An antibody Fv against a Rieske domain protein

We start with an antibody Fv whose heavy and light chains both rest on the target, a Rieske domain-containing protein from Thermodesulfobacteriota.

Here is the target: MPKNIKQKKQKKRKNPDLNRRRLLGGSGKGIWYLALLGIFYPLLRFVNFAIPKKPRKVRVETDIPPGGFYIGADFVVFANAKKVWAVSRTCTHLGCKLAYNETKRELICPCHHSIFSKAGKRLAGPAKLDLPRYKVNKTANKPGYVVII

And here is the starting design: VH: EVQLQESGPSLVKPSQTLSLTCSVTGDSDSKYSWSWIRKFPGNKLEYMGYILGKEYTFYHPSLKSRISITRDTSKNQYYLQLNSVTTEDTATYYCAREPLDYWGQGTSVTVSS VL: DIVLTQSPATLSVTPGDSVSLSCRASQSIASSLHWYQQKSHESPRLLIKYASTRLSGIPSRFSGSGSGTDFTLSINSVETEDFGMYFCQQVALLPSTFGGGTKLEIK

Co-folded model of the target and the binder:
């Protein structure tokens, strides 16, 4: 971890040497702007990266009975007697689309053996992370749901 | 560059066991899934099952009581065993790599007395 | 099991015609559908994966579209080497299943 030369703090090296700023007279503000950009740009990049994306809503136009499921492009919706939920269909290892094995109640990645539960829990294989889960809202006056990604 | 070739008997009697070998050249990474598919007379395709990695298998439920898919990594070979065959098992049998982008030539198997 | 229904069963065309082949799933499979070509005395050849992604080396006259339950394979300006069988396959629910096929033949 070498010295951070670009962040060497101009610790008040403000010499009493008069007007060292004269070299940058009217452009003394320019140096200040450049310093702000040097600090502020990484912050803007970080904040923009950290800003939550607008939720994407995906309509599922059919009811799912308890024990049932619905296979969407990016998720599978599952239901039991008390709740409805969704898990991502994108394997957390290398992004292959998961297939569902209804008999074993598992999501299976065909690429490298990763296996996940209906709750998205990683059970086996090279994937290290659980599947993302998505909020599912029941549609108030029509069959189906809205999945919030 | 990956090539697959099925081999085995072309004629099997009812109630016997059908055994086929898939030989793979070019690339046989253990992280691929390797499948057996058959095509019946009349062009009907059936996905029989696969082996994934070392020992993870999936079998079509209608075949589960009599099918076995295994591998020998040292020989780059995959095996299909189908027990208690009937004339309804007459088909062309293919091995393939998932996502079924490489197929063997197929081997025709007739089950007849 | 998910049933895939292909239509028409047979499609007779002249080279140069443009055609569309249909595959319908008994329940939603999103885009988890593959298309295969099988010519006489050959093994199946994967053309399109995941409804619309053409494999490397497949001519651009082949394209796939659709999602959910209704899928289409389009062949723009059929060439003489295109005649043969076309199958769809779903890969969303085990066991994976195939359609009954469409035979593309010369008129």
């Amino acid at each position: 971890m070498p010295k951070n030369i670009k962040q060497k703090k101009q610790k008040k090296r403000k010499n009493p040497d008069l007007n060292r700023r004269r070299l940058l007279g009217g452009s003394g503000k320019g140096i200040w702007y450049l310093a702000l950009l040097g600090i502020f740009y990484p912050l803007l990049r970080f904040v923009n990266f950290a800003i939550p994306k607008k939720p994407r809503k995906v309509r599922v136009e059919t009811d799912i009975p308890p024990g049932g499921f619905y296979i969407g492009a990016d998720f599978v919706v599952f239901a039991n007697a008390k709740k409805v939920w969704a898990v991502s269909r994108t394997c957390t290892h290398l992004g292959c689309k998961l297939a569902y094995n209804e008999t074993k109640r598992e999501l299976i990645c065909p690429c490298h053996h990763s296996i996940f539960s209906k709750a998205g829990k990683r059970l086996a294989g090279p994937a290290k992370l659980d599947l993302p889960r998505y909020k599912v809202n029941k549609t108030a006056n029509k069959p189906g749901y809205v999945v919030i990604i | 560059e990956v090539q697959l070739q099925e081999s085995g008997p072309s004629l099997v009697k009812p109630s016997q066991t059908l055994s086929l070998t898939c030989s793979v050249t070019g690339d046989s990474d253990s992280k691929y899934s390797w499948s057996w598919i058959r095509k019946f007379p009349g062009n009907k395709l059936e996905y029989m099952g696969y082996i994934l990695g070392k020992e993870y298998t999936f079998y079509h439920p209608s075949l589960k009581s009599r099918i076995s898919i295994t591998r020998d990594t040292s020989k780059n070979q995959y095996y299909l065993q189908l027990n208690s065959v009937t004339t309804e098992d007459t088909a062309t049998y293919y091995c393939a790599r998932e996502p079924l982008d490489y197929w063997g030539q197929g081997t025709s198997v007739t089950v007849s007395s | 099991d998910i049933v895939l229904t292909q239509s028409p069963a047979t499609l007779s065309v002249t080279p140069g015609d443009s055609v569309s082949l249909s595959c319908r799933a008994s329940q939603s499979i999103a885009s988890s559908l593959h298309w295969y070509q099988q010519k006489s005395h050959e093994s199946p050849r994967l053309l399109i994966k995941y409804a619309s992604t053409r494999l490397s080396g497949i001519p651009s006259r082949f394209s796939g579209s659709g999602s959910g339950t209704d899928f289409t394979l389009s062949i723009n300006s059929v060439e003489t080497e295109d005649f043969g069988m076309y199958f769809c396959q779903q890969v969303a629910l085990l066991p994976s299943t195939f359609g009954g096929g469409t035979k593309l033949e010369i008129k």

Numbering runs sequentially along each chain. Antibody residues are called heavy or light, and all others are the target's. Every structure and binding effect here comes from computation, with nothing measured.

Light Ala92 and Leu94 form backbone-to-backbone hydrogen bonds with target Tyr100, while light Leu93 lies against Phe69, Ile71 and Tyr100. Light Ser28 hydrogen-bonds to the Ile71 backbone, light Ala30 sits on Gly72 and Ala73, and light Ser32 hydrogen-bonds to Arg89. Heavy Lys31 meets His112, heavy Leu52 meets His113, and heavy Tyr56 covers Ile108 and Ile115.

Round 1. We try heavy Tyr50Leu with light Ala30Phe, and the design ranks worse. Heavy 50 gives up a faint contact with Ile108. Light Phe30 still rests on Gly72 and Ala73, but light Ser28 loses Tyr70 and its bond to Ile71. The ring may be pushing that light loop aside, at a cost that new heavy-chain contacts elsewhere do not repay.

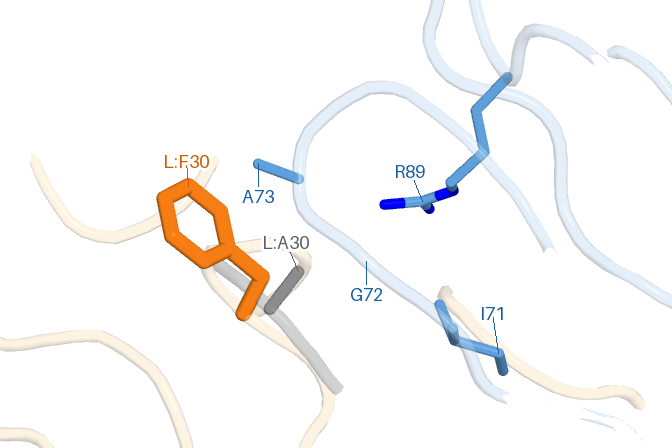
Light Ala30Phe beside target Ile71, Gly72, Ala73 and Arg89, with the old side chain gray, the new one orange and the target residues blue. Dashes in these pictures mark polar contacts in a single prediction; only those that persist from model to model count as bonds in the text.

Round 2. Heavy Ser33Gly and light Ser32Gly together are predicted to impair binding. The heavy serine only grazes Pro110, whereas the light serine hydrogen-bonds to Arg89, and neither glycine keeps a steady contact. The missing bond or the added backbone flexibility could be responsible.

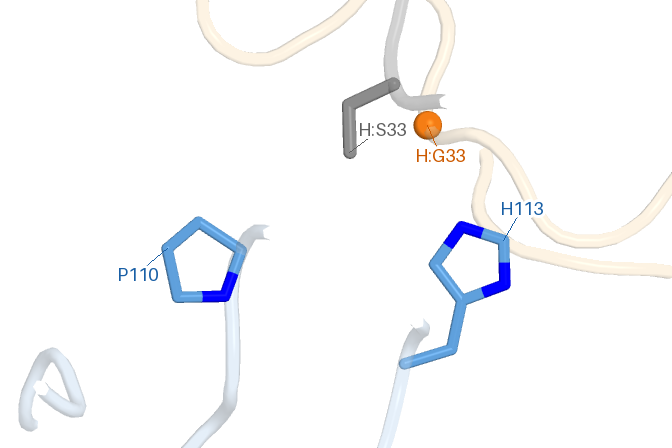
Heavy Ser33Gly near target Pro110 and His113.

Round 3. With heavy Tyr50Phe and heavy Tyr56Ala, predicted binding is essentially unchanged. Both positions let go of Ile108, and heavy 56 also leaves Ile115. Removing a whole ring at so little cost suggests that this packing contributes little. We keep the starting design.

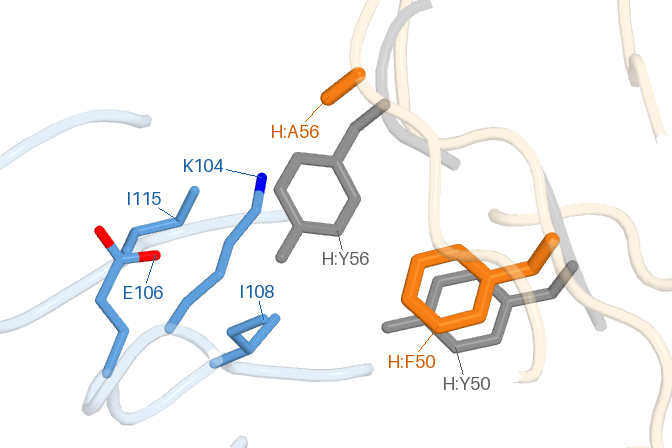
Heavy Tyr56Ala and Tyr50Phe with target Lys104, Glu106, Ile108 and Ile115.

Round 4. Next come heavy Ser33Tyr and light Tyr50Glu, which are predicted to improve binding. Where the serine only brushes Pro110, heavy Tyr33 lies against Pro110 and His113 and hydrogen-bonds to the Cys109 backbone. Light 50 loses a marginal contact with Lys97 and gains none. Aromatic rings fit well against proline and histidine, so the new tyrosine is the likelier contributor. Both mutations go forward.

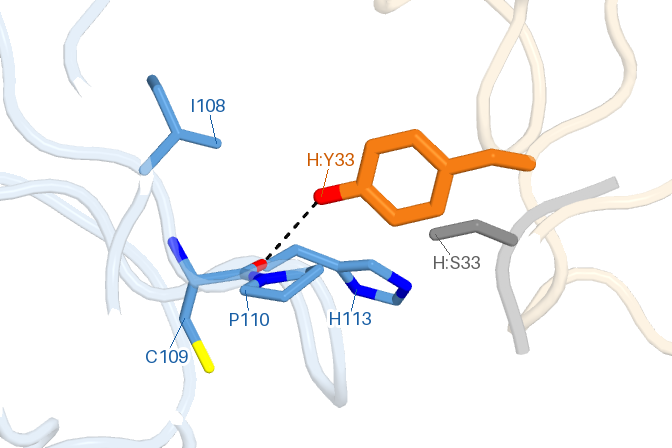
Heavy Ser33Tyr among target Ile108, Cys109, Pro110 and His113.

Round 5. We pair light Ile29Phe with light Leu93Tyr, and the result ranks far worse than the best design so far. Beforehand, light Ile29 just reaches Ile71, and light Leu93 rests on Phe69 and Tyr100. The variant cannot be placed reliably, so we have no new contacts to read. Two larger rings might crowd this surface.

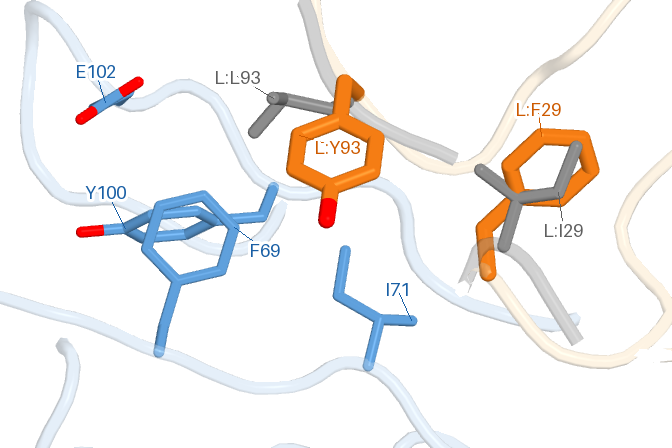
Light Leu93Tyr and Ile29Phe with target Phe69, Ile71, Tyr100 and Glu102.

Round 6. Heavy Tyr50Trp with light Leu93Val is predicted to stabilize the complex. Heavy 50 trades a glancing contact with Ile108 for one with His113. Light 93 keeps Phe69 and shifts from Tyr100 to Ile71, while light Ala30 loses Ala73. A compact, branched valine may fit this hydrophobic strand better, though the tryptophan could also contribute. This becomes the best design so far.

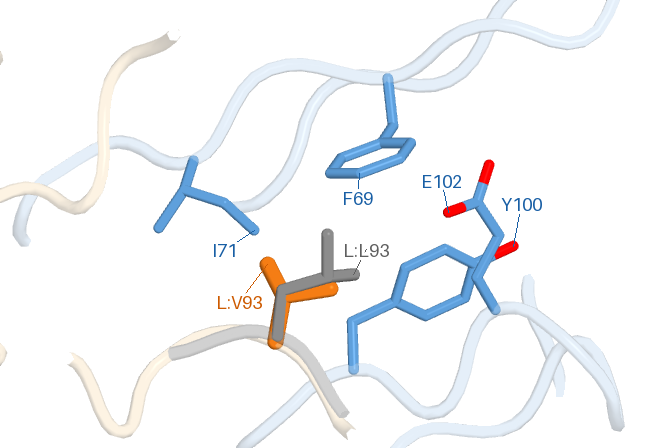
Light Leu93Val beside target Phe69, Ile71, Tyr100 and Glu102.

Round 7. With heavy Tyr33Thr and light Ala30Asp, predicted binding is reduced. Heavy Thr33 keeps His113 but loses Pro110 and the bond to Cys109. Light Asp30 touches Ala73 as well as Gly72, yet neither offers its charge a complementary side chain. Either the lost ring or a partly buried carboxylate could explain the decline.

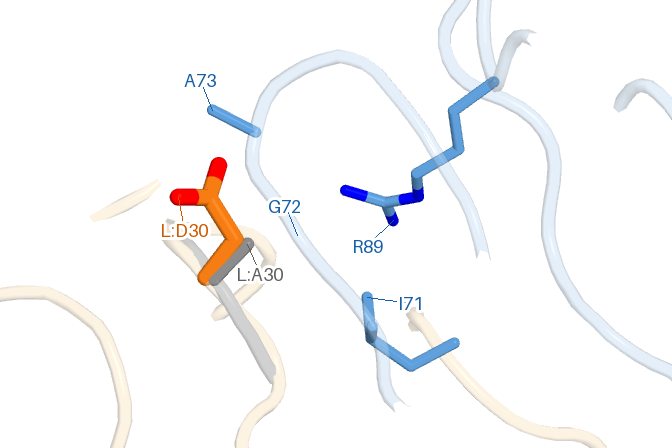
Light Ala30Asp near target Ile71, Gly72, Ala73 and Arg89.

Round 8. Heavy Tyr56His and the reversion light Glu50Tyr leave the ranking about the same. By now heavy Tyr56 leans on His113 and hydrogen-bonds to it, and the histidine keeps neither interaction. Light 50 goes from no steady contact to skimming Pro110. Unless the effects cancel, neither side chain matters much here. Neither mutation is kept.

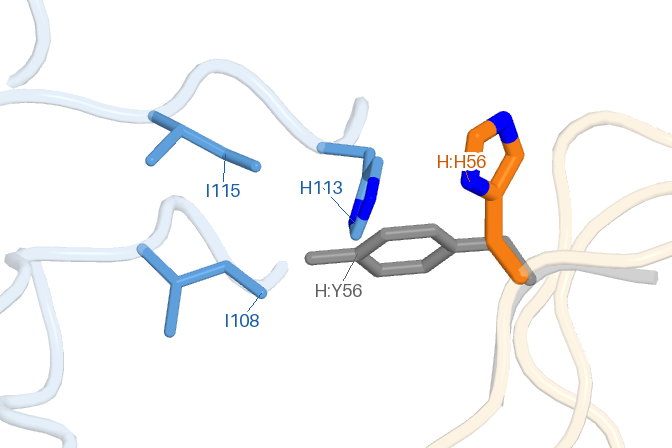
Heavy Tyr56His with target Ile108, His113 and Ile115.

Round 9. Now we try light Ile29Ser and light Leu94Tyr, which are predicted to diminish binding sharply. Light 29 still grazes Ile71. Light 94 keeps Tyr100 and Asn101, and adds Ala99 and a backbone hydrogen bond with Glu102, so these contacts do not explain the drop. Light Asp1, however, now sits close to Glu102. Repulsion between those acids may contribute, as may losing an isoleucine that supports its own loop.

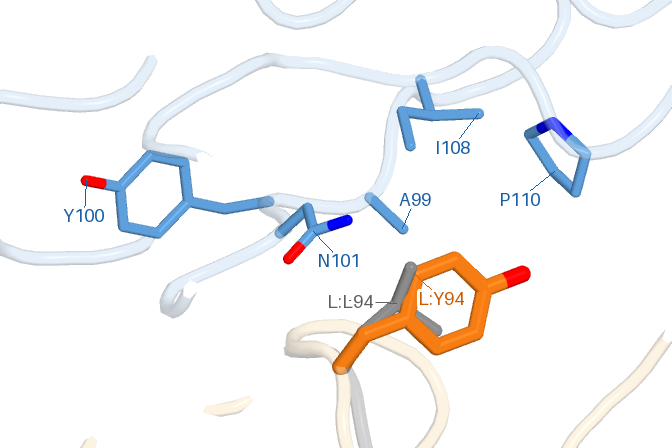
Light Leu94Tyr among target Ala99, Tyr100, Asn101, Ile108 and Pro110.

Round 10. The combination of light Ile29Val and light Ala30Leu ranks far worse. The original residues make a slight contact with Ile71 and a closer one with Gly72, respectively, but the variant has no dependable pose. Since glycine presents only backbone, there may be little room for a leucine opposite it.

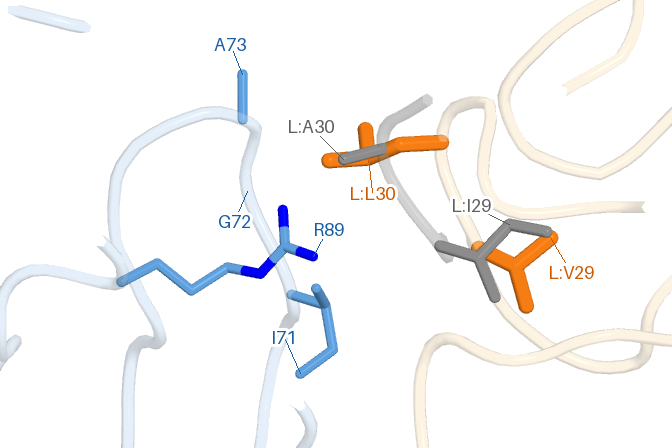
Light Ala30Leu and Ile29Val beside target Ile71, Gly72, Ala73 and Arg89.

Round 11. Heavy Leu52Tyr and heavy Tyr56His are predicted to boost binding. Heavy 52, previously on His113 alone, now covers His112 too and hydrogen-bonds to the His112 backbone. Heavy 56 stays against His113 but loses its hydrogen bond. Because heavy Tyr56His belongs to the neutral pair in round 8, the likelier source of the gain is heavy Tyr52, whose polar aromatic side chain suits two histidines. We carry both forward.

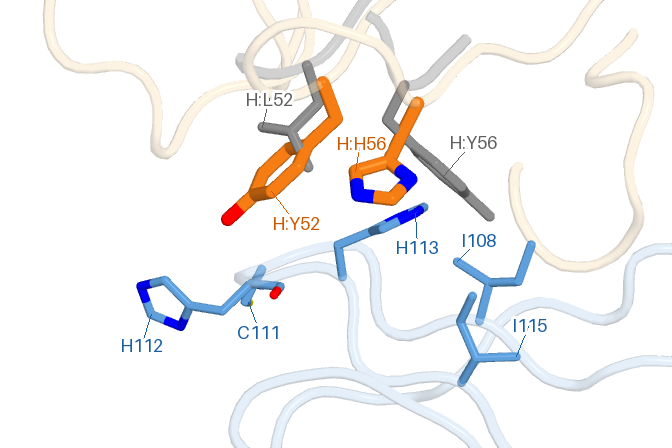
Heavy Leu52Tyr and Tyr56His with target Ile108, Cys111, His112, His113 and Ile115.

Round 12. Two reversions, heavy Tyr33Ser and light Val93Leu, are predicted to destabilize the complex. Heavy 33 retains a hydrogen bond to His113 but loses the one to Cys109, along with its packing against Pro110 and His113. Light 93 swaps Ile71 for Tyr100. Light-chain contacts regained with Ala73 and Ala99 do not compensate, which supports the tyrosine and valine as a pair without separating them.

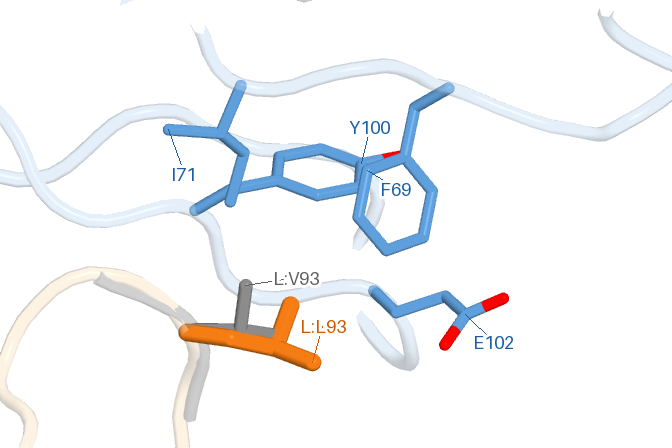
Light Val93Leu near target Phe69, Ile71, Tyr100 and Glu102.

Round 13. With light Ile29Thr and light Ala30Leu, predicted binding is greatly reduced. No trustworthy pose emerges, so we cannot follow their former contacts with Ile71 and Gly72. As in round 10, the leucine may be too large, but both rounds also remove light Ile29, and either change could disturb the loop.

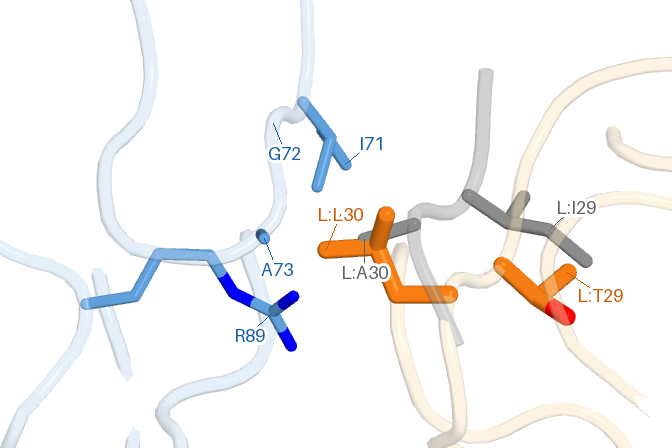
Light Ala30Leu and Ile29Thr with target Ile71, Gly72, Ala73 and Arg89.

Round 14. Light Ser28Glu and light Ala92Asn are predicted to impair binding severely. In the best design so far, light Ser28 touches Tyr70 and bonds to the Ile71 backbone, while light Ala92 touches Ile71 and pairs with the Tyr100 backbone. The variant's placement is uncertain. Both sites lie close to target backbone, where longer polar side chains may not fit.

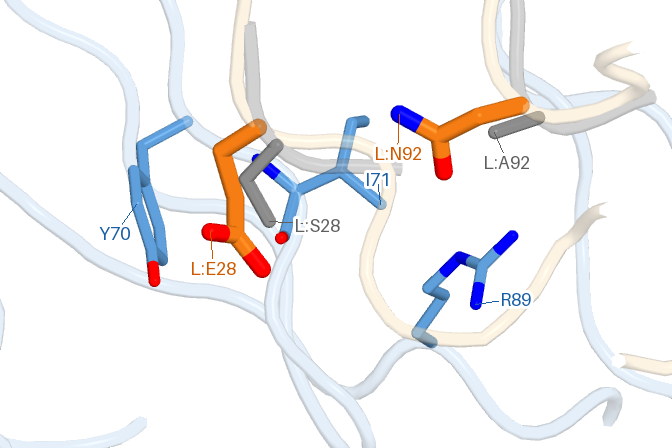
Light Ala92Asn and Ser28Glu, laid onto the earlier design's pose, with target Tyr70, Ile71 and Arg89.

Round 15. We try light Ser28Asp with light Ala30Asn, and the design ranks far worse. Light Asp28 stays on Tyr70 and hydrogen-bonds to it, but the bond to the Ile71 backbone disappears. Light 30 spreads from Gly72 onto Ile71 and Ala73. Those extra contacts may reflect crowding, or polar groups being shielded from water without adequate partners.

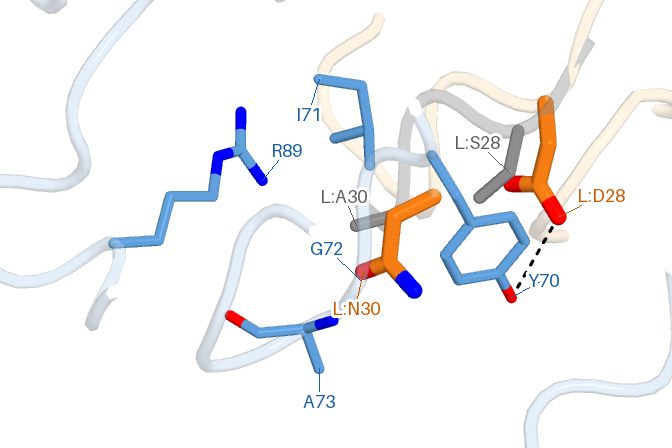
Light Ala30Asn and Ser28Asp beside target Tyr70, Ile71, Gly72 and Ala73.

Round 16. After heavy Tyr33Phe and light Ser28Ala, predicted binding is about the same. Heavy Phe33 loses the hydrogen bonds to Cys109 and His113 but still lies against Pro110 and His113. Light Ala28 keeps Tyr70 without bonding to Ile71, and light Ala30 regains Ala73. This suggests that shape matters more than the hydroxyl at both mutated positions. The round 11 design stays.

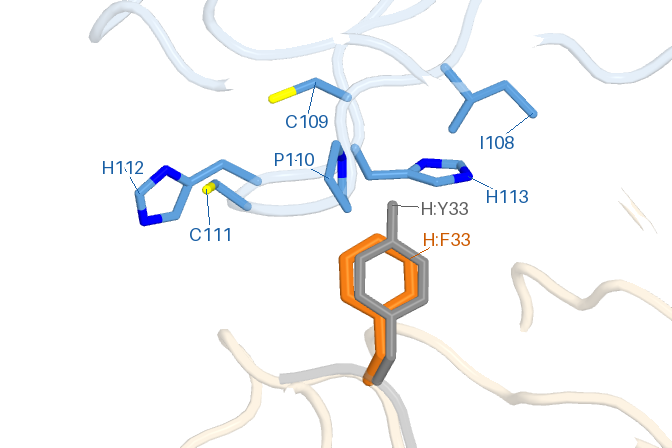
Heavy Tyr33Phe among target Cys109, Pro110, His112 and His113.

Round 17. Heavy Tyr52Leu with light Ala30Phe is predicted to destabilize the complex greatly. Heavy 52 keeps His113 but loses both its packing and its backbone bond at His112. Light Phe30 adds Ala73 to Gly72. Losing His112 while pressing a ring against the target loop could account for the fall, though we cannot apportion it.

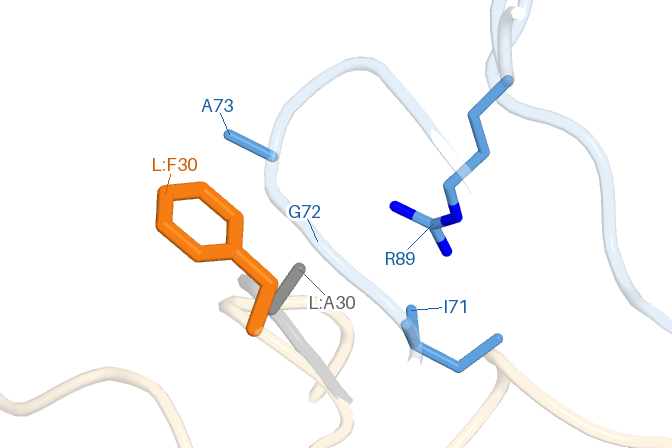
Light Ala30Phe with target Ile71, Gly72, Ala73 and Arg89.

The best design overall is the one from round 11. It carries heavy Ser33Tyr, Tyr50Trp, Leu52Tyr and Tyr56His, with light Tyr50Glu and Leu93Val. It ranks far better than the start, and its interface is predicted with confidence.

Here is its sequence: VH: EVQLQESGPSLVKPSQTLSLTCSVTGDSDSKYYWSWIRKFPGNKLEYMGWIYGKEHTFYHPSLKSRISITRDTSKNQYYLQLNSVTTEDTATYYCAREPLDYWGQGTSVTVSS VL: DIVLTQSPATLSVTPGDSVSLSCRASQSIASSLHWYQQKSHESPRLLIKEASTRLSGIPSRFSGSGSGTDFTLSINSVETEDFGMYFCQQVAVLPSTFGGGTKLEIK

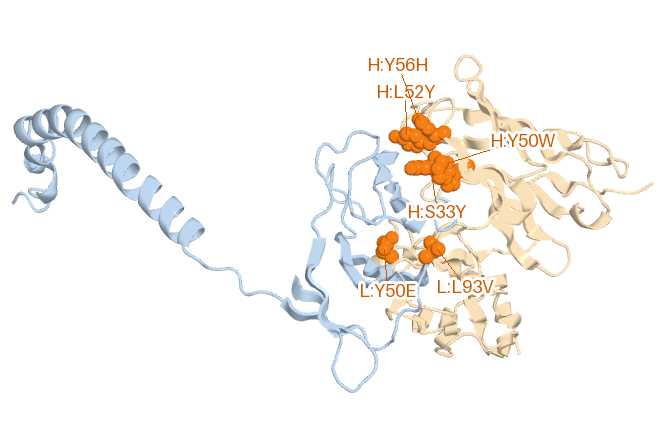
The whole final complex, with the target pale blue, the antibody pale orange and the side chains that differ from the start as orange spheres.

So what does this target want? Every round changes two residues, so our reading of any single position is an inference. On the heavy chain, the predictions favor aromatic rings around target Pro110, His112 and His113: tyrosine or phenylalanine at heavy 33, and tyrosine at heavy 52. Heavy Trp50 also rests on His113 in the final design, though its share is unclear. Heavy 56 and light 50 appear tolerant.

On the light chain, the predictions favor a close fit with compact side chains. That means serine or alanine at light 28 against Tyr70, alanine at light 30 against Gly72, and valine at light 93 against Phe69 and Ile71. They also favor keeping light Ala92 and Leu94, whose backbones pair with target Tyr100, and light Ser32, which bonds to Arg89.

Above all, the predictions argue against enlarging light Ala30 or replacing light Ile29. Every variant that does either ranks worse, even though that isoleucine hardly meets the target. Acidic residues at light 28 also appear only in designs that rank far worse. Added bulk seems welcome beside the target's histidines, and best avoided along its stretch from Phe69 to Ala73.